Student: How does a nanobody grip a mostly helical surface where greasy side chains lie among charged ones? It has to cover the former without leaving the latter short of partners. The target is a putative mitogen-activated protein kinase kinase kinase 7-like protein from Sycon ciliatum, possibly a single domain: MTRGVGTLRWKSPESVRGEHYNEKADIYSYGVVLWEIFTRQTPYGHLKRETDVEKAIENGHQLPIPPAMPYDYRHLVEACLRPKAANRPCFSDILHDLEVQQVNA

The starting nanobody is: QVQLVESGGGLVQAGDSLRLSCAASGRSVSSYSMGWFRQALGKEREFVAVIEWGDGSTYYTDSVKGRFTISRDNAKNTVYLQMNSLKPEDTAVYYCARRGLFASPNRRSPKNYSYWGQGTQVTVSS

Folding the sequences together gives this model.
Amino acid sequence: MTRGVGTLRWKSPESVRGEHYNEKADIYSYGVVLWEIFTRQTPYGHLKRETDVEKAIENGHQLPIPPAMPYDYRHLVEACLRPKAANRPCFSDILHDLEVQQVNA
Amino acid sequence: QVQLVESGGGLVQAGDSLRLSCAASGRSVSSYSMGWFRQALGKEREFVAVIEWGDGSTYYTDSVKGRFTISRDNAKNTVYLQMNSLKPEDTAVYYCARRGLFASPNRRSPKNYSYWGQGTQVTVSS
């Protein structure tokens, strides 16, 4: 899954900017991994230069969400990838909501 | 853990107003879509209103449009339901709820909400 020691393409906007970050930065990276699992593509793969990738993340360029992504999966991915860290869910909420969904499925 | 606590219910006369509050603990209300449902005696829980995360877009069931307003105060971590021009048909237990992360687009279904308050009784006499 991960292609080496470089993790730029999975970093949150605040991490790329060198700002203080917390669990919400990891939530963002988790969202990128979920996107990668579904699409089987490298995040920002059309951008070859690291500086171009940094600018895209900093400017809030969204990873394209394909129409085929199931809505519940898409809803989670979009929530994790929200530009403002404060608007992202936390891991405990993701786990709780997974348990609720299993009961109701 | 997240707790949702409703308050502001009571007994009022038709035409009166009430404001319900839903205080959230543990997590910010701005990160999640928050809703109000109600359940009258002998009836199923029904959707009343929702305020979406982020931009705060609001949606209402038809019977309350123009009379009820959902809002939130992020600093107080609280969601409100302002209920004007109350009718006896509005009599119910009102529940605050938080929409789940795996929810379908149907914002009206209780199955799409993962945390619930204990409810507050609103009784409107004629």

Tutor: Every structure and outcome here is computed, from a predicted complex assessed at its interface, rather than measured. Numbering runs sequentially along each chain, with no antibody scheme. Each mutant is built on and compared with the best design so far, the reference.

Student: What does L101Y in CDR3 do?

Tutor: It ranks about the same, so leucine stays. Leu101 lies against target Pro89, Asp93, Ile94 and Asp97, and its backbone hydrogen-bonds to His75 and Asp97. The tyrosine's placement is too uncertain to interpret.

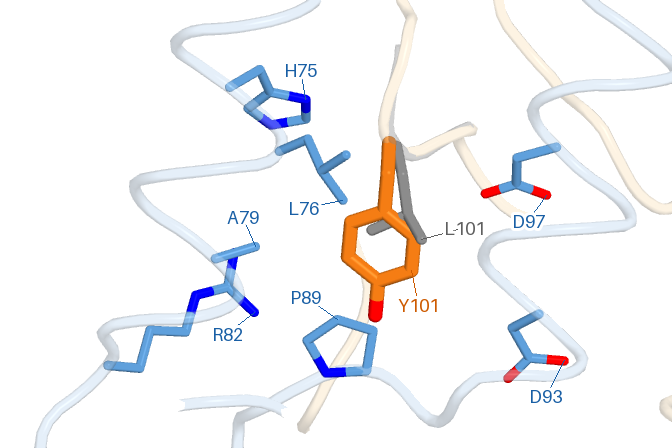
L101Y with target His75, Pro89 and Asp97, showing the old side chain gray, the new orange and target residues blue. The close-ups each come from a single predicted structure, whose polar contacts are dashed; the text follows the consensus of the predictions, so the two can differ.

Student: And S104D, further along CDR3?

Tutor: Predicted affinity is higher, and Asp104 joins the reference. Serine and aspartate both only graze target Tyr71, so the contacts don't explain the gain.

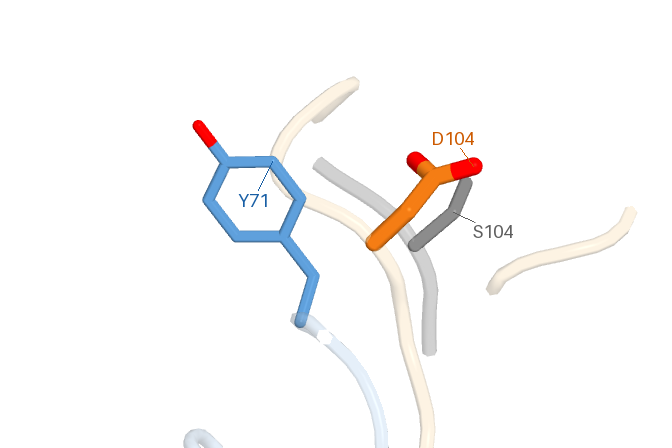
S104D beside target Tyr71.

Student: What about S30Y in CDR1?

Tutor: The ranking hardly moves, and Ser30 remains. Serine brushes target Ala86 and Asn87; tyrosine, despite its size, only brushes Asn87.

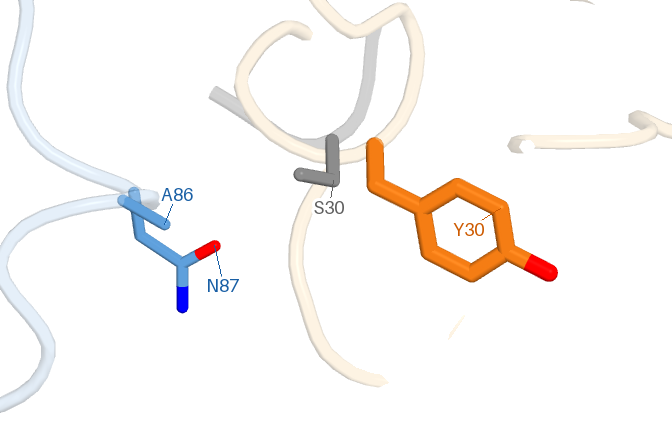
S30Y with target Ala86 and Asn87.

Student: How do F102I and P105R fare together in CDR3?

Tutor: They are predicted to improve binding, and both carry forward. Ile102 keeps phenylalanine's contacts with target Leu76, Asp97, Leu98 and Gln101 and adds Asp72. Arg105 rests on target Tyr71, as proline does. Neither mutation can take sole credit.

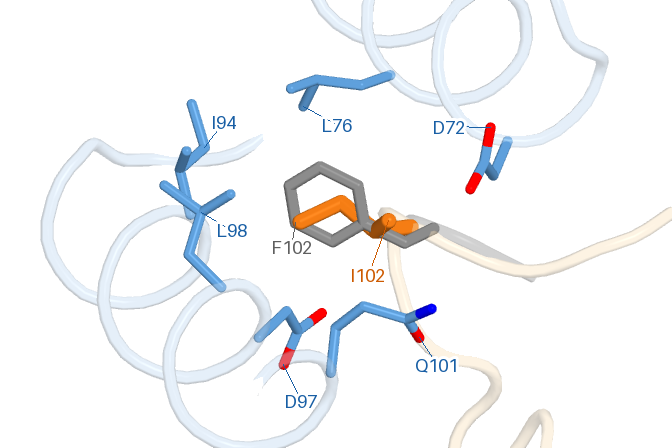
F102I with target Asp72, Leu76, Leu98 and Gln101.

Student: And Y32W in CDR1 with R99P in CDR3?

Tutor: This mutant ranks far worse. Tyr32 touches target Pro89 and hydrogen-bonds to Asp93, while Arg99 skims target Tyr71 and His75; neither replacement holds a contact. Binder Ser31 also loses its bond to target Ala86, and binder Arg98 its salt bridge to Asp93. Tryptophan's bulk or proline's rigidity may distort the loops.

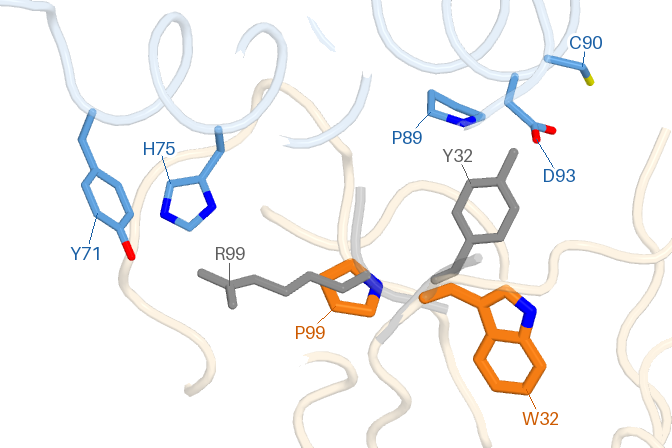
Y32W and R99P with target Tyr71, His75, Pro89 and Asp93.

Student: What of L101M with S114F, both in CDR3?

Tutor: Predicted affinity is lower. Met101 keeps the backbone bonds but loses target Asp93 and Ile94. Phe114 still meets target Val100 but gives up Ser114's hydrogen bonds to His96 and Asp97. Either loss could matter.

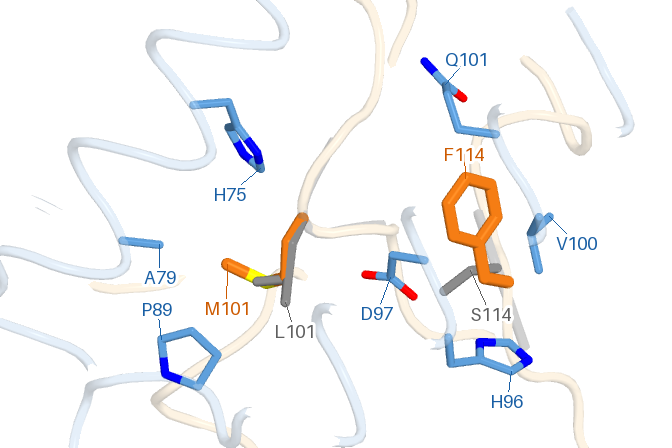
L101M and S114F with target Pro89, His96, Asp97 and Val100.

Student: Suppose S31W in CDR1 accompanies G54T in CDR2?

Tutor: The pair is predicted to impair binding. Ser31 hydrogen-bonds to target Arg82 and the Ala86 backbone, whereas tryptophan retains only the contact with Asn87. Binder Tyr32 and Trp53 lose packing too. Position 54 has no lasting contact either way, though it could contribute indirectly.

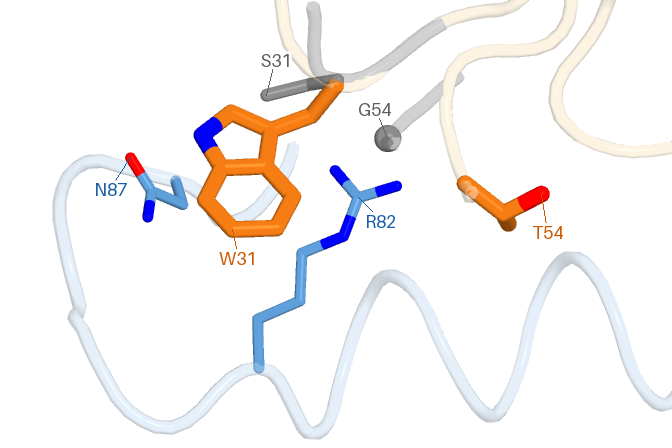
S31W and G54T with target Arg82 and Asn87, the old binder laid onto the new pose.

Student: What happens with R99L and I102F?

Tutor: Predicted binding is essentially unchanged, so the reference stands. Position 99 stays peripheral. Phe102 trades target Asp72 for Ile94, and binder Leu101 loses a backbone bond to target Leu76. Either hydrophobic residue seems acceptable at 102.

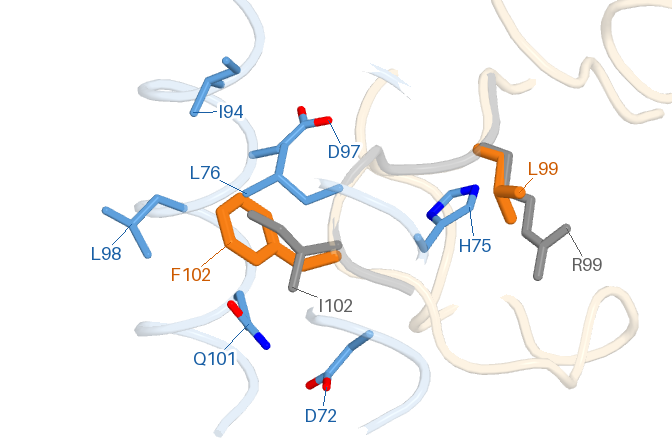
R99L and I102F with target Asp72, His75, Leu76 and Ile94.

Student: And L101Q?

Tutor: It is less likely to bind, by the model. Its backbone bonds survive, but of leucine's packing partners only target Pro89 remains, and binder Arg27 loses its hydrogen bond to target Ser92. A polar amide probably fills this partly greasy spot poorly.

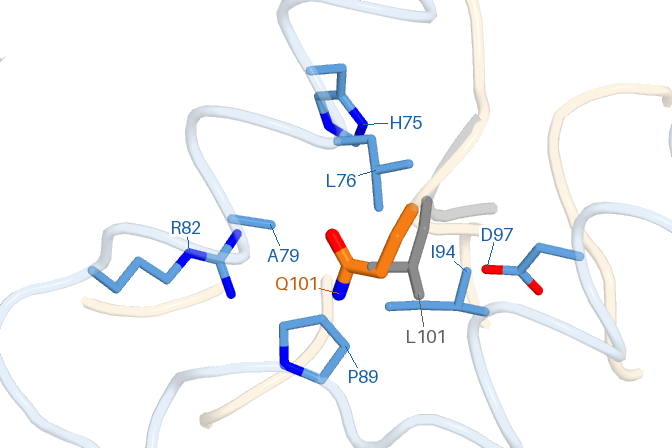
L101Q with target Pro89, Ile94 and Asp97.

Student: How about I102R with R105F?

Tutor: That ranks worse. Arg102 gains a salt bridge to target Asp72 and a backbone bond to Gln101 but leaves Asp97, while Phe105 stays on target Tyr71. Placing a charge beside target Leu76 and Leu98 may cost more than the bridge repays, though losing Arg105 could also be responsible.

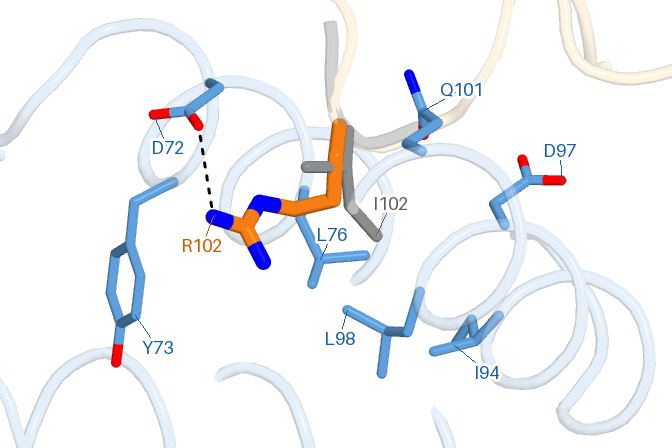
I102R with target Asp72, Leu76, Leu98 and Gln101.

Student: What does A103L do in CDR3?

Tutor: It lowers predicted affinity. Alanine lightly touches target Tyr71, Asp72 and His75; leucine skims just Tyr71 and Asp72. Binder Arg98 gains a bridge to target Asp97, but binder Leu101 loses its backbone bond to Leu76, suggesting that the extra bulk shifts the loop.

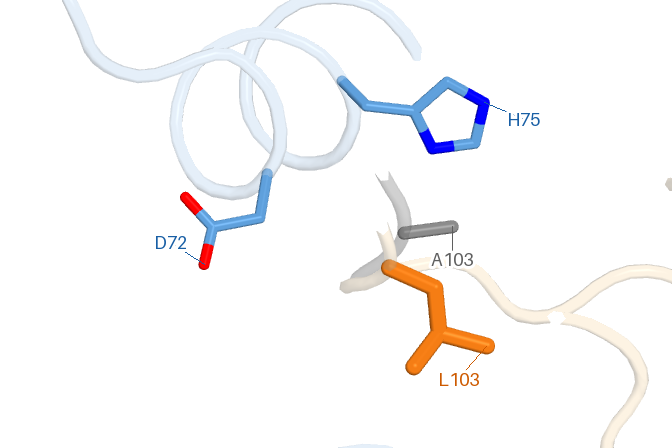
A103L with target Asp72 and His75.

Student: And G100S in the same loop?

Tutor: This mutant ranks better and becomes the reference. Glycine only grazes target His75 and Asp97, whereas Ser100 hydrogen-bonds to His75 through its backbone. Being less flexible, serine may steady the loop in a suitable shape.

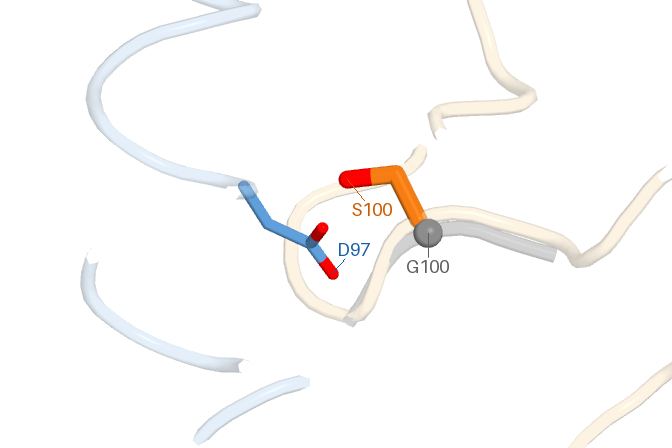
G100S near target Asp97.

Student: What if S100G is combined with S114R?

Tutor: Predicted affinity is far lower. Gly100 loses the bond to target His75, and Arg114 replaces serine's hydrogen bond to target Asp97 with a salt bridge. The reversion undoes a gain, so it probably explains part of the drop, and the new charge pair fails to compensate.

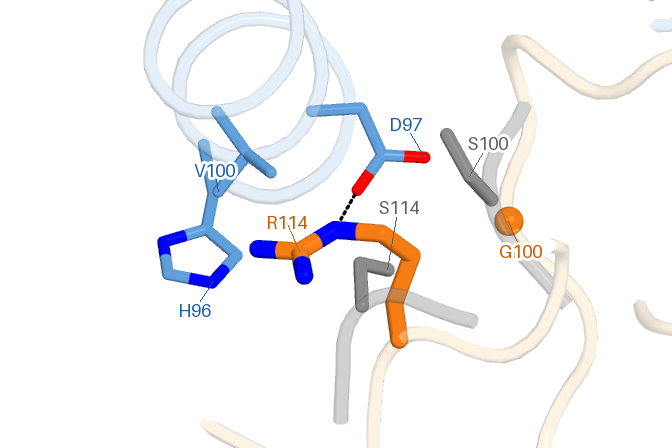
S114R and S100G with target His96, Asp97 and Val100.

Student: How does I102T compare?

Tutor: It ranks level with the reference, which keeps isoleucine. Threonine holds target Leu98 and Gln101 and exchanges Asp97 for Leu76, while CDR1 loses some packing. A smaller branched residue appears tolerable here.

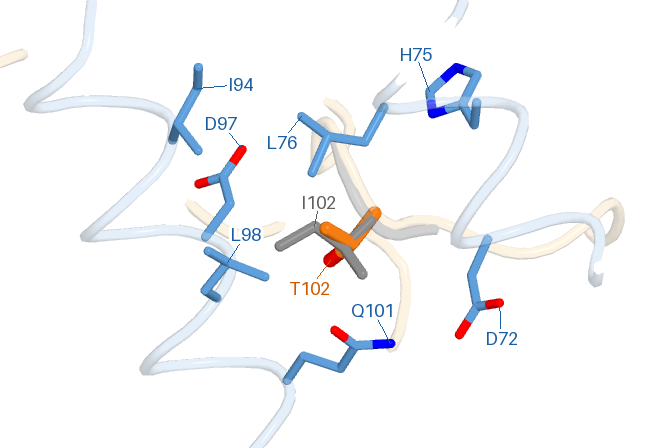
I102T with target Leu76, Asp97, Leu98 and Gln101.

Student: And K111R in CDR3?

Tutor: No real change is predicted, and Lys111 stays. Both side chains are positive and scarcely reach target Asn104.

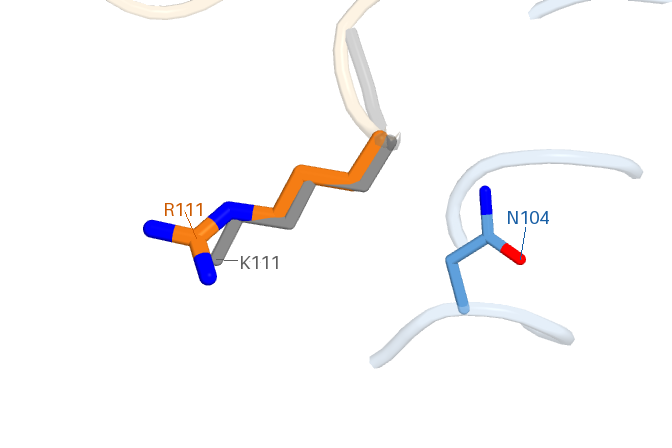
K111R beside target Asn104.

Student: What about S114T?

Tutor: It is about as likely to bind, by the model, so serine remains. Threonine preserves the hydrogen bond to target Asp97 and the contact with Val100. Extra packing on Asp97 and a backbone bond to His96 bring no evident benefit.

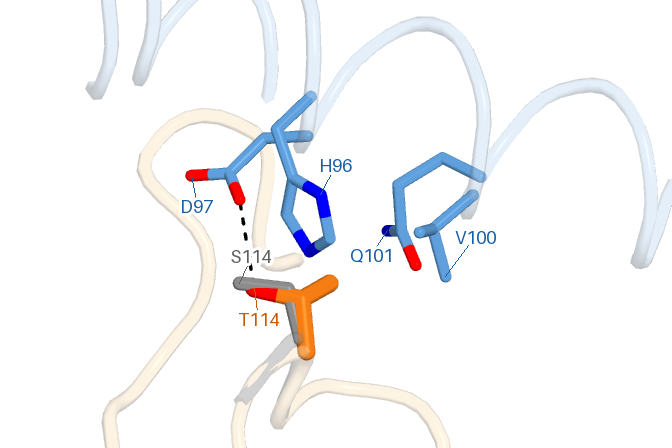
S114T with target His96, Asp97 and Val100.

Student: What comes of L101I?

Tutor: It is predicted to impair binding. Isoleucine still meets target Pro89, Asp93 and Ile94, but shifts its packing from Asp97 to Leu76 and loses the backbone bond to Leu76. These residues are isomers, so branching next to the backbone is the likely problem.

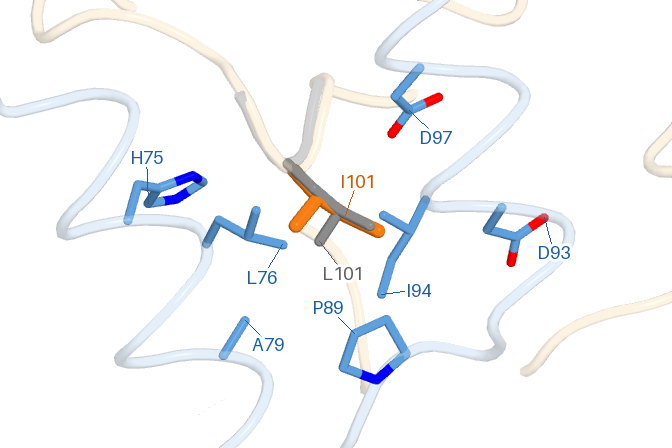
L101I with target Leu76, Pro89, Ile94 and Asp97.

Student: And Y32F?

Tutor: Predicted affinity is higher, and Phe32 is kept. The ring stays on target Asp93 but loses the hydrogen bond to it and the contact with Pro89. Meanwhile binder Ser31 gains a bond to the target's Asn87 backbone, and binder Arg98 a salt bridge to Asp97. Removing the hydroxyl may let these neighbours settle more favorably.

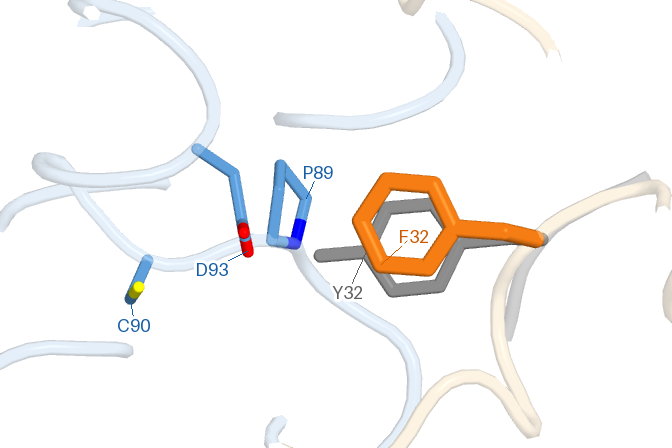
Y32F with target Pro89, Cys90 and Asp93.

Student: Which design is best overall?

Tutor: The one carrying Y32F, G100S, F102I, S104D and P105R. It ranks far better than the start, and its interface is confidently predicted: QVQLVESGGGLVQAGDSLRLSCAASGRSVSSFSMGWFRQALGKEREFVAVIEWGDGSTYYTDSVKGRFTISRDNAKNTVYLQMNSLKPEDTAVYYCARRSLIADRNRRSPKNYSYWGQGTQVTVSS

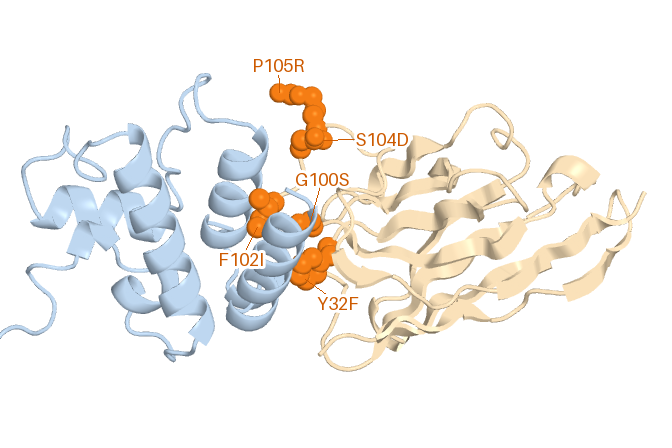
The final complex, target pale blue and binder pale orange, with side chains that differ from the start as orange spheres.

Student: So what does this target want from a binder?

Tutor: The predictions favor a hydrophobic anchor held by backbone hydrogen bonds. Leu101 supplies it, covering target Pro89 and Ile94 while bonding to His75, Leu76 and Asp97. Beside it, they favor serine at binder position 100, a small residue at 103, and an uncharged one such as isoleucine at 102, against target Leu98 and Gln101.

Around that anchor, binder Arg27 pairs with target Asp93, and binder Arg98 with both Asp93 and Asp97. The favored nanobody also has serine at 31, phenylalanine at 32, a small hydroxyl residue at 114 and, for unclear reasons, aspartate at 104.

The predictions discourage methionine, glutamine or isoleucine at 101 and leucine at 103. Less certainly, because these mutations come paired, they discourage tryptophan at 31 or 32, proline at 99, arginine at 102 and large residues at 114. An added salt bridge is no guarantee of higher predicted affinity, particularly when CDR3 gives up a backbone bond.